# Changing an antibody Fv against a RelE/ParE family toxin

The starting design is an antibody Fv modelled against a type II toxin-antitoxin system RelE/ParE family toxin from Pseudomonadota. Every structure and binding outcome here is computed, and none comes from an experiment.

Target: MPELEWTELARADLLAIVDYISDDNPDAAQRLKDDIEAKTAKLSEYPKLYRPGRILGTRELVVWANYVIVYSEDPFVVRILRVLHAAQQWPPAAAVSSSNPASQ

Starting design: VH: EVQLLESGGGLVQPGGSLRLSCAASGFIFSLFYMSWVRQAPGKGLEWVSTIDTFDGNTYDAESVKGRFTISRDNSKNTLYLQMNSLRAEDTAVYYCAKEKVTVPNDQPNYWFDPWGQGTLVTVSS VL: QSALTQPRSVSGSPGQSVTISCTGTRSNIGDSDGVSWYQQHPGKAPKVIIYDVSKRASGVPDRFSGSKSGNTASLTISGLQAEDEADYYCSAWENYRWLFGGGTKVTVL

Numbering runs sequentially along each chain. The binder covers a mostly helical surface. Heavy-chain L31, Y33, F54 and V101 meet a nonpolar stretch that includes target A12, L14, L15, A16 and V18. Heavy-chain D52, K100 and D106 form salt bridges with target R11, D19 and R82, respectively, while light-chain W93 and Y96 meet target E8.

## Round 1: heavy-chain L to R at position 31, V to I at position 101

Problem: Heavy-chain L31 rests against target V18 and K33, and V101 against target A12, L15 and A16. Tell me if these changes compromise predicted binding.

Solution: Yes, predicted binding is severely compromised, and the starting design remains the current lead. No reliable pose emerges, but arginine may be unwelcome beside the target's nonpolar V18 and positive K33.

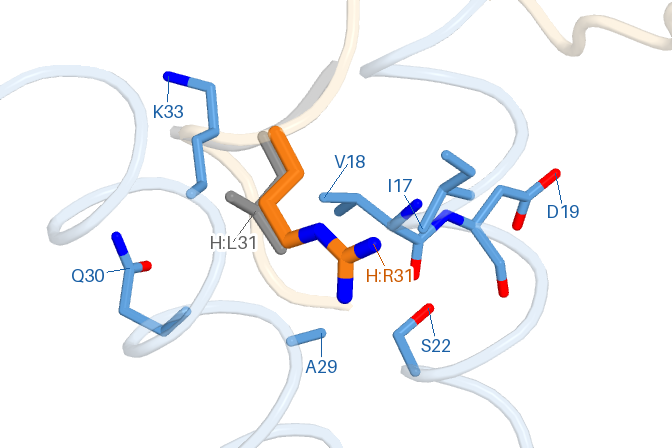
Heavy-chain L (gray) to R (orange) at position 31, overlaid on the earlier pose, with target V18 and K33 in blue. The close-ups each come from a single predicted structure, whose polar contacts are dashed; some don't hold up in repeat predictions, and the text doesn't count them.

## Round 2: heavy-chain I to L at position 28, S to D at position 30, L to G at position 31

Problem: Heavy-chain I28 touches target P26 and Q30, S30 hydrogen-bonds to target Q30, and L31 meets target V18 and K33. Does replacing all three strengthen modelled binding?

Solution: No, modelled binding gets much weaker. The new contacts are uncertain, though glycine plausibly gives up useful nonpolar packing.

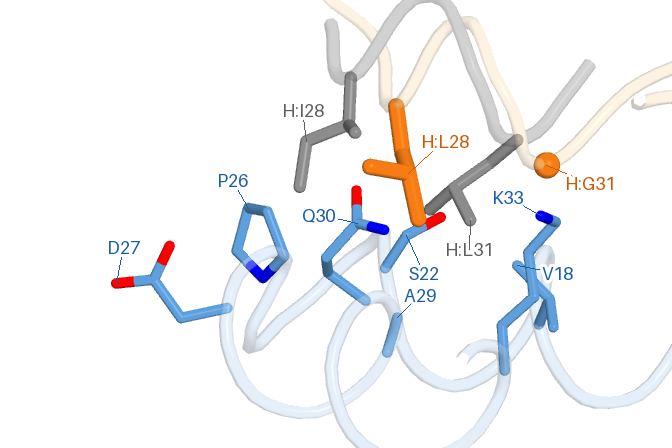
Heavy-chain I to L at position 28 and L to G at position 31, near target V18, P26 and Q30.

## Round 3: heavy-chain V to W at position 101

Problem: Heavy-chain V101 sits against target A12, L15 and A16. Is predicted binding better with tryptophan here, or not?

Solution: It is not; the prediction is far worse. No dependable pose results, and the likely reason is that the large indole cannot fit where valine lies close against the helix.

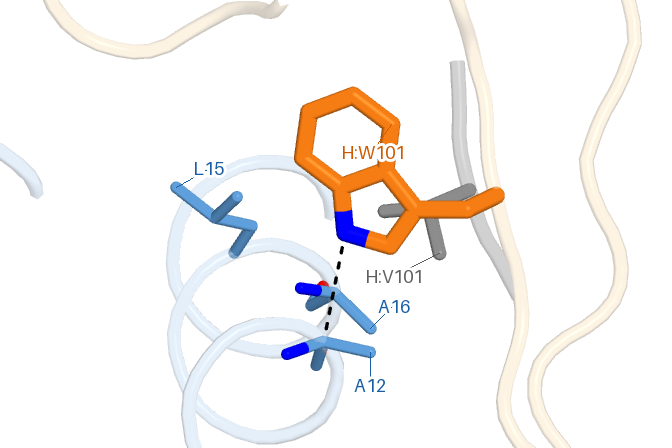
Heavy-chain V to W at position 101, beside target A12, L15 and A16.

## Round 4: heavy-chain F to R at position 32, F to I at position 54, V to N at position 103

Problem: Heavy-chain F32 contacts target D19, F54 meets target W6, R11 and L14, and V103 touches target A12. If the binder carried these changes, would its computed binding get stronger?

Solution: No, computed binding would weaken sharply instead. The binder's placement is unresolved. Losing two aromatic rings and making a nonpolar contact polar could each contribute.

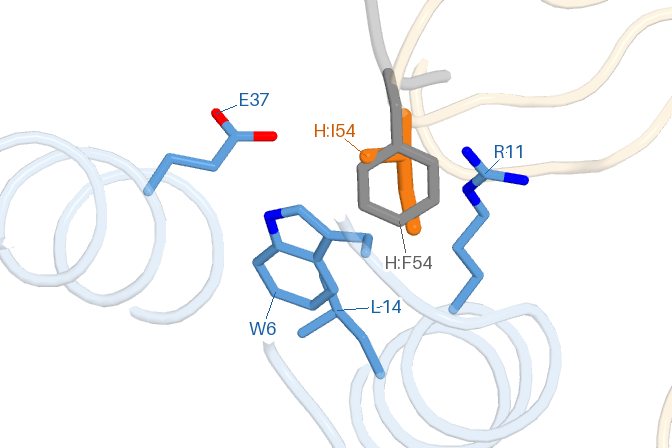
Heavy-chain F to I at position 54, near target W6, R11 and L14.

## Round 5: heavy-chain I to L at position 28, Y to G at position 110

Problem: Heavy-chain I28 lies against target P26 and Q30, and Y110 hydrogen-bonds to target E8. Tell me if this pair of changes compromises predicted binding.

Solution: Yes, predicted binding suffers. The pose is uncertain, but glycine cannot make tyrosine's side-chain hydrogen bond and may loosen CDR-H3.

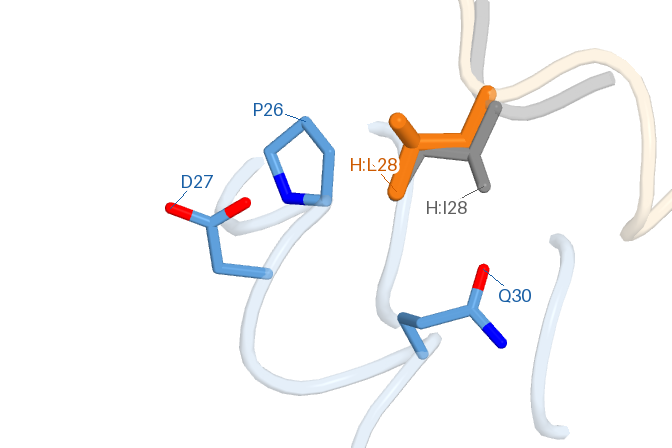
Heavy-chain I to L at position 28, near target P26, D27 and Q30.

## Round 6: light-chain D to G at position 31

Problem: Light-chain D31 makes no lasting contact with the target. Does glycine here strengthen modelled binding?

Solution: No, modelled binding stays about the same, and the change is dropped. Glycine makes no consistent contact either, which probably explains the indifference.

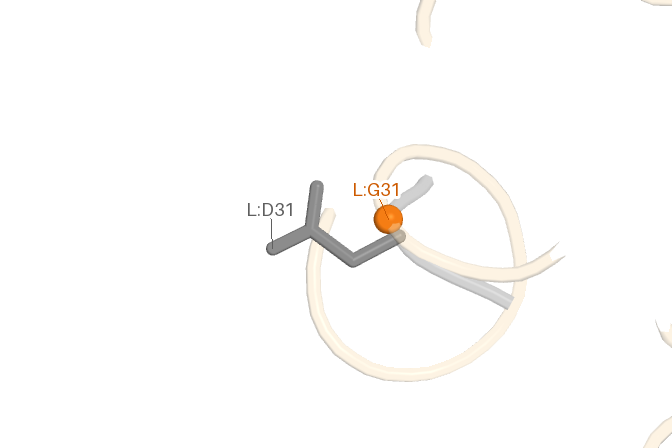
Light-chain D to G at position 31, with no target residue close enough to draw.

## Round 7: heavy-chain F to E at position 54, Y to F at position 59; light-chain Y to H at position 96

Problem: Heavy-chain F54 meets target W6, R11 and L14, heavy-chain Y59 grazes target R11, and light-chain Y96 touches target E8. Is predicted binding better after these changes, or not?

Solution: No, it is predicted to be worse. There is no trustworthy pose, though glutamate seems a poor partner for target W6 and L14, even with a positive charge nearby.

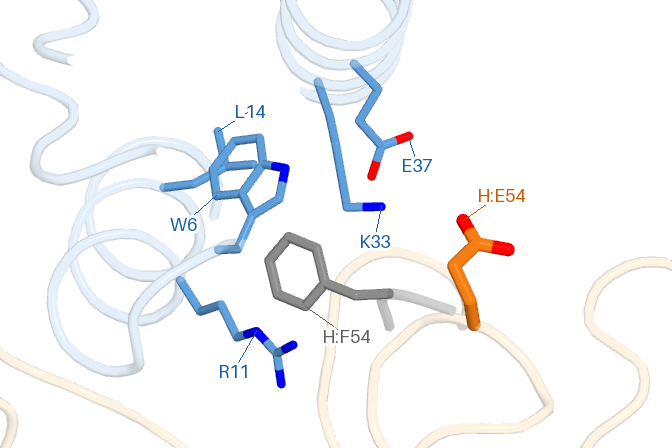
Heavy-chain F to E at position 54, overlaid on the earlier pose near target W6, R11 and L14.

## Round 8: heavy-chain I to L at position 28, F to M at position 54, K to T at position 100

Problem: Heavy-chain I28 touches target P26 and Q30, F54 meets target W6, R11 and L14, and K100 pairs with target D19. If the binder carried these changes, would its computed binding get stronger?

Solution: No, computed binding would weaken greatly. The contacts cannot be assigned, but short, neutral threonine cannot keep lysine's salt bridge, which may explain part of the loss.

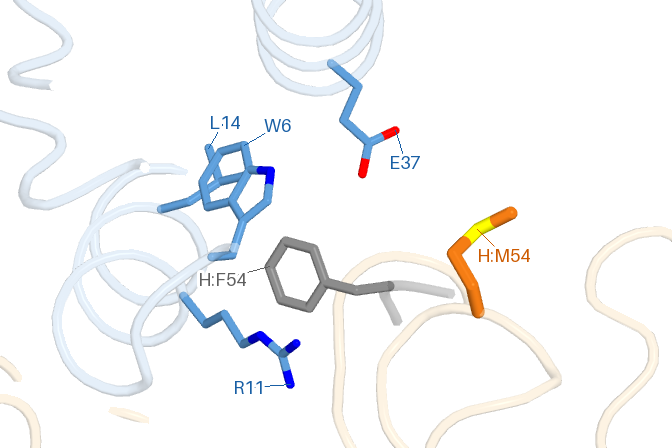
Heavy-chain F to M at position 54, overlaid on the earlier pose near target W6, R11 and L14.

## Round 9: heavy-chain S to T at position 30, F to L at position 32

Problem: Heavy-chain S30 hydrogen-bonds to target Q30, and F32 leans on target D19. Tell me if these changes compromise predicted binding.

Solution: Yes, predicted binding is compromised, with no clear pose. Both replacements keep the general chemistry, so shape may matter here.

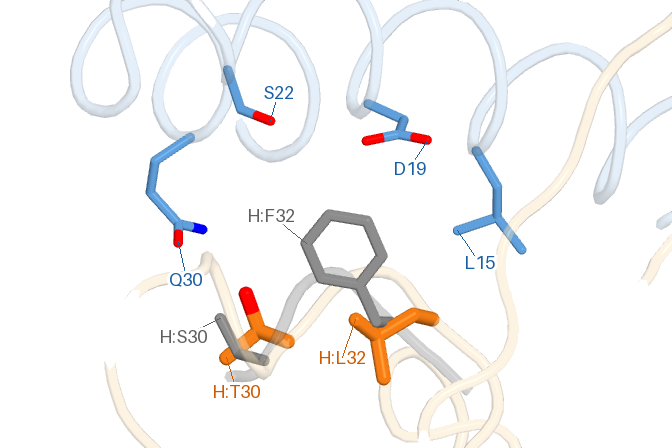
Heavy-chain S to T at position 30 and F to L at position 32, overlaid on the earlier pose near target D19 and Q30.

## Round 10: heavy-chain T to G at position 53, V to I at position 101; light-chain Y to M at position 96

Problem: Heavy-chain T53 brushes target L15, K33 and E37, heavy-chain V101 meets target A12, L15 and A16, and light-chain Y96 touches target E8. Do these changes strengthen modelled binding?

Solution: No, modelled binding gets weaker, and the starting design is still the current lead. Isoleucine may crowd the helix, but with three changes and an unsettled pose, that is only a guess.

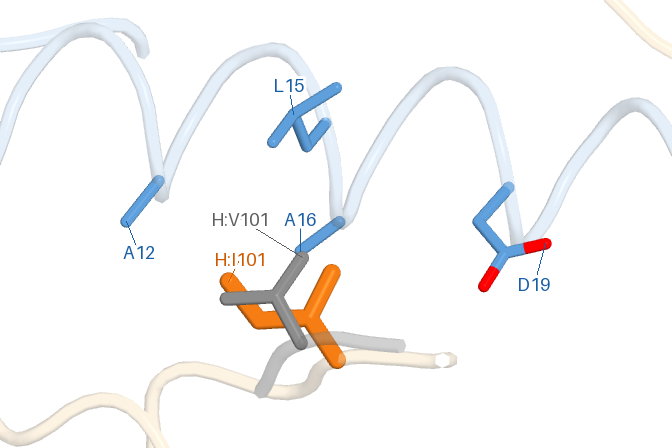
Heavy-chain V to I at position 101, beside target A12, L15 and A16.

## Round 11: heavy-chain T to R at position 102, D to S at position 106; light-chain S to Y at position 32

Problem: Heavy-chain T102 grazes target A16, heavy-chain D106 lies against target R82 in a salt bridge, and light-chain S32 has no regular target partner. Is predicted binding better after these changes, or not?

Solution: Better, yes, by prediction, and all three enter the current lead. Heavy-chain S106 hydrogen-bonds to target R82, and heavy-chain K100 gains packing against target D19. Heavy-chain R102 still only grazes target A16, and light-chain Y32 finds no partner. A smaller, neutral residue may suit position 106, though no single change can take the credit.

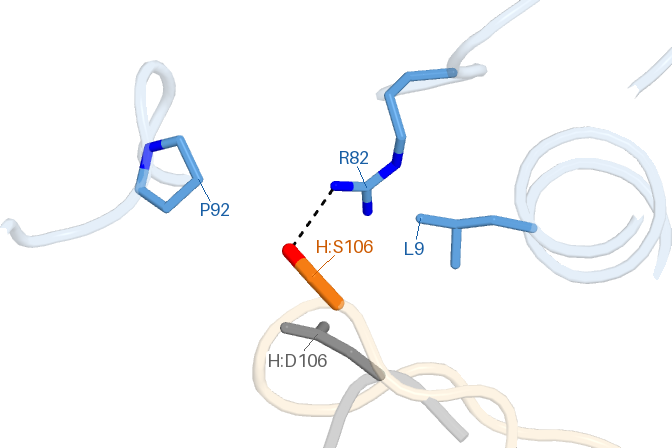
Heavy-chain D to S at position 106, near target L9 and R82.

## Round 12: heavy-chain T to A at position 53

Problem: In the current lead, heavy-chain T53 lightly touches target L15 and K33. If the binder carried alanine here, would its computed binding get stronger?

Solution: Yes, computed binding would get stronger, so the change is kept. Heavy-chain A53 makes a backbone hydrogen bond to target K33. Heavy-chain D55 and K100 gain salt bridges to target R11 and D23, respectively, while heavy-chain D52 loses its bridge to target R11 and F54 leaves target W6. Trimming threonine's branched side chain probably lets CDR-H2 settle differently. Alanine also avoids the flexibility of glycine, which appears here only alongside other changes.

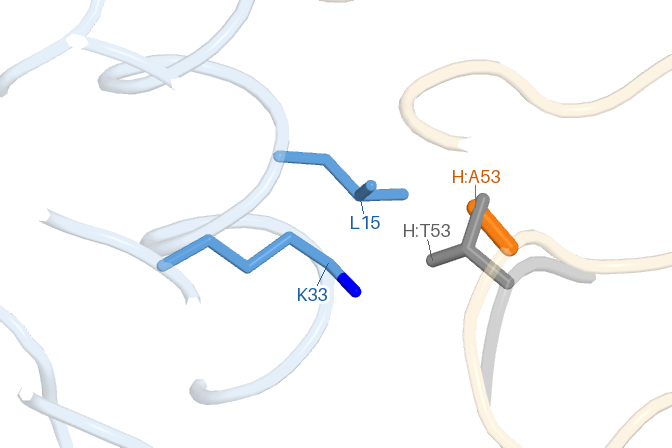
Heavy-chain T to A at position 53, near target L15 and K33.

## Round 13: heavy-chain D to E at position 55, S to N at position 106

Problem: Heavy-chain D55 forms a salt bridge with target R11, and S106 hydrogen-bonds to target R82. Tell me if lengthening both compromises predicted binding.

Solution: Yes, predicted binding declines, and neither change is kept. Both interactions survive, and asparagine even adds packing against target R82, so the contacts do not explain the loss.

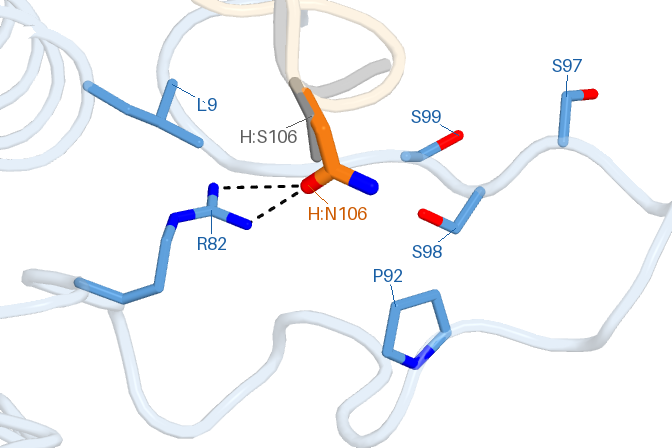
Heavy-chain S to N at position 106, near target L9 and R82.

## Round 14: heavy-chain S to A at position 106, N to H at position 109

Problem: Heavy-chain S106 hydrogen-bonds to target R82, while N109 has no stable target contact. Do these changes strengthen modelled binding?

Solution: Yes, they strengthen modelled binding, and both join the current lead. Heavy-chain A106 gives up the hydrogen bond and rests against target L9, while heavy-chain H109 still lacks a partner. A methyl group against leucine plausibly beats a polar bond that competes with water, although histidine could contribute through loop shape.

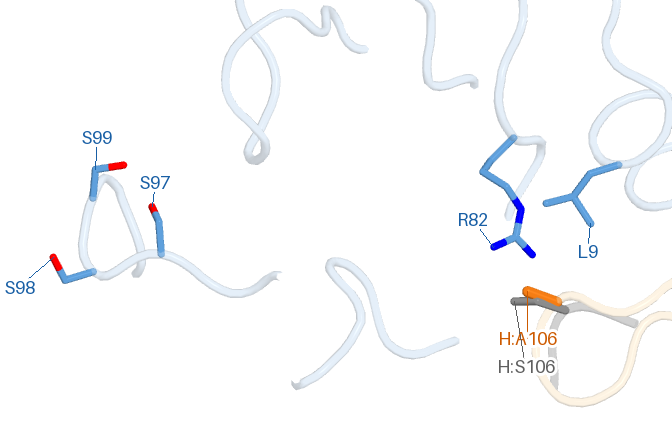
Heavy-chain S to A at position 106, near target L9 and R82.

## Round 15: heavy-chain F to W at position 54; light-chain Y to N at position 96

Problem: Heavy-chain F54 now nestles among target R11, L14, L15 and K33, and light-chain Y96 touches target E8. Is predicted binding better after these changes, or not?

Solution: It is not; predicted binding is worse, and the current lead stands. Tryptophan keeps target R11 and L14 but trades L15 and K33 for W6, and asparagine loses hold of target E8. The hydrogen bonds from heavy-chain S30 and A53 also disappear, suggesting that the larger ring displaces nearby loops.

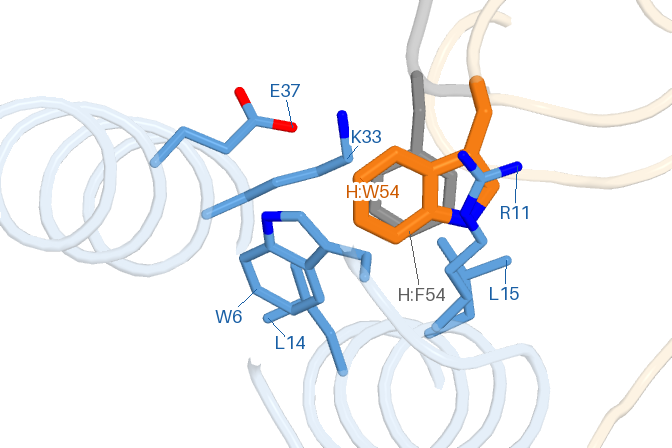
Heavy-chain F to W at position 54, among target W6, R11, L14, L15 and K33.

## Round 16: heavy-chain F to L at position 112

Problem: Heavy-chain F112 has no persistent target contact. If the binder carried leucine here, would its computed binding get stronger?

Solution: No, computed binding would stay about the same, so phenylalanine remains. Leucine also lacks a target partner. Heavy-chain S30 loses its hydrogen bond to target Q30 and F54 its contact with target K33, suggesting that neither interaction is decisive.

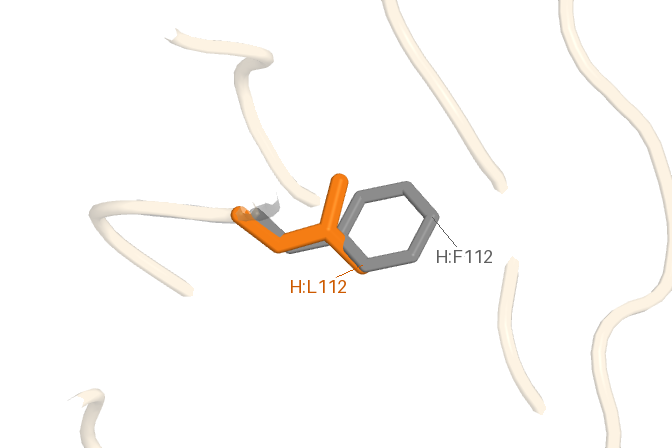
Heavy-chain F to L at position 112, with no target residue close enough to draw.

## Round 17: heavy-chain Q to K at position 107

Problem: Heavy-chain Q107 does not consistently touch the target. Tell me if lysine here compromises predicted binding.

Solution: Yes, predicted binding is compromised, and glutamine stays. Lysine gains no lasting contact, and heavy-chain F54 loses touch with target K33. That contact also vanishes in round 16 without evident cost, so this result remains unexplained.

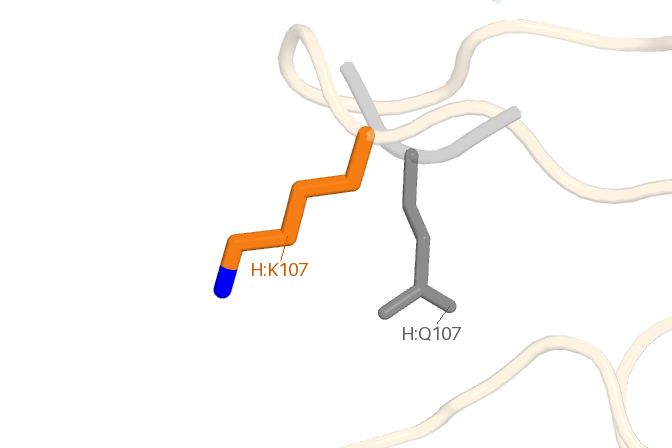
Heavy-chain Q to K at position 107, with no target residue close enough to draw.

## The final design and what this target favors

The best design comes from round 14 and is predicted to bind far better than the start. It carries heavy-chain T to A at position 53, T to R at position 102, D to A at position 106 and N to H at position 109, plus light-chain S to Y at position 32.

Final design: VH: EVQLLESGGGLVQPGGSLRLSCAASGFIFSLFYMSWVRQAPGKGLEWVSTIDAFDGNTYDAESVKGRFTISRDNSKNTLYLQMNSLRAEDTAVYYCAKEKVRVPNAQPHYWFDPWGQGTLVTVSS VL: QSALTQPRSVSGSPGQSVTISCTGTRSNIGDYDGVSWYQQHPGKAPKVIIYDVSKRASGVPDRFSGSKSGNTASLTISGLQAEDEADYYCSAWENYRWLFGGGTKVTVL

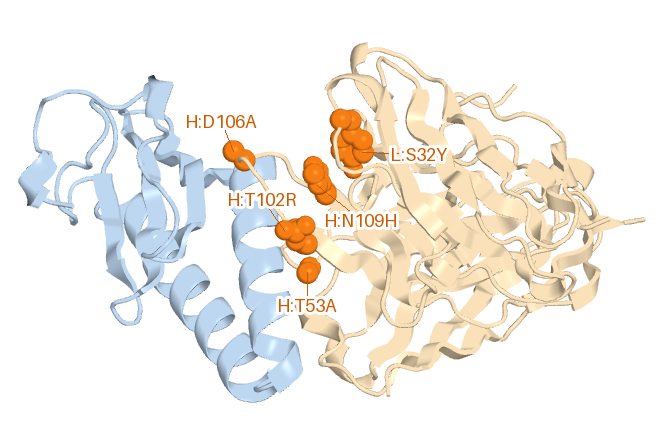
The final complex, with the target pale blue, the binder pale orange and side chains that differ from the start as orange spheres.

The predictions favor a closely fitted nonpolar center: heavy-chain L31 against target V18, the rings of heavy-chain Y33 and F54 around target L15, and a compact heavy-chain V101 on target L15 and A16. Heavy-chain V103 and P108 extend this cover to target A12.

Around it, they favor complementary charges, with heavy-chain D52 and D55 facing target R11 and heavy-chain K100, alongside F32, facing target D19. Aromatic light-chain W93 and Y96 hold target E8. Alanine is favored at heavy-chain position 53, the only gain traced to one change, and apparently at heavy-chain position 106, beside target L9.

The predictions argue against tryptophan's bulk at heavy-chain position 101 and lysine at heavy-chain position 107. Less firmly, because those changes come in groups, they discourage replacing heavy-chain L31, F32, F54 or K100, or light-chain Y96.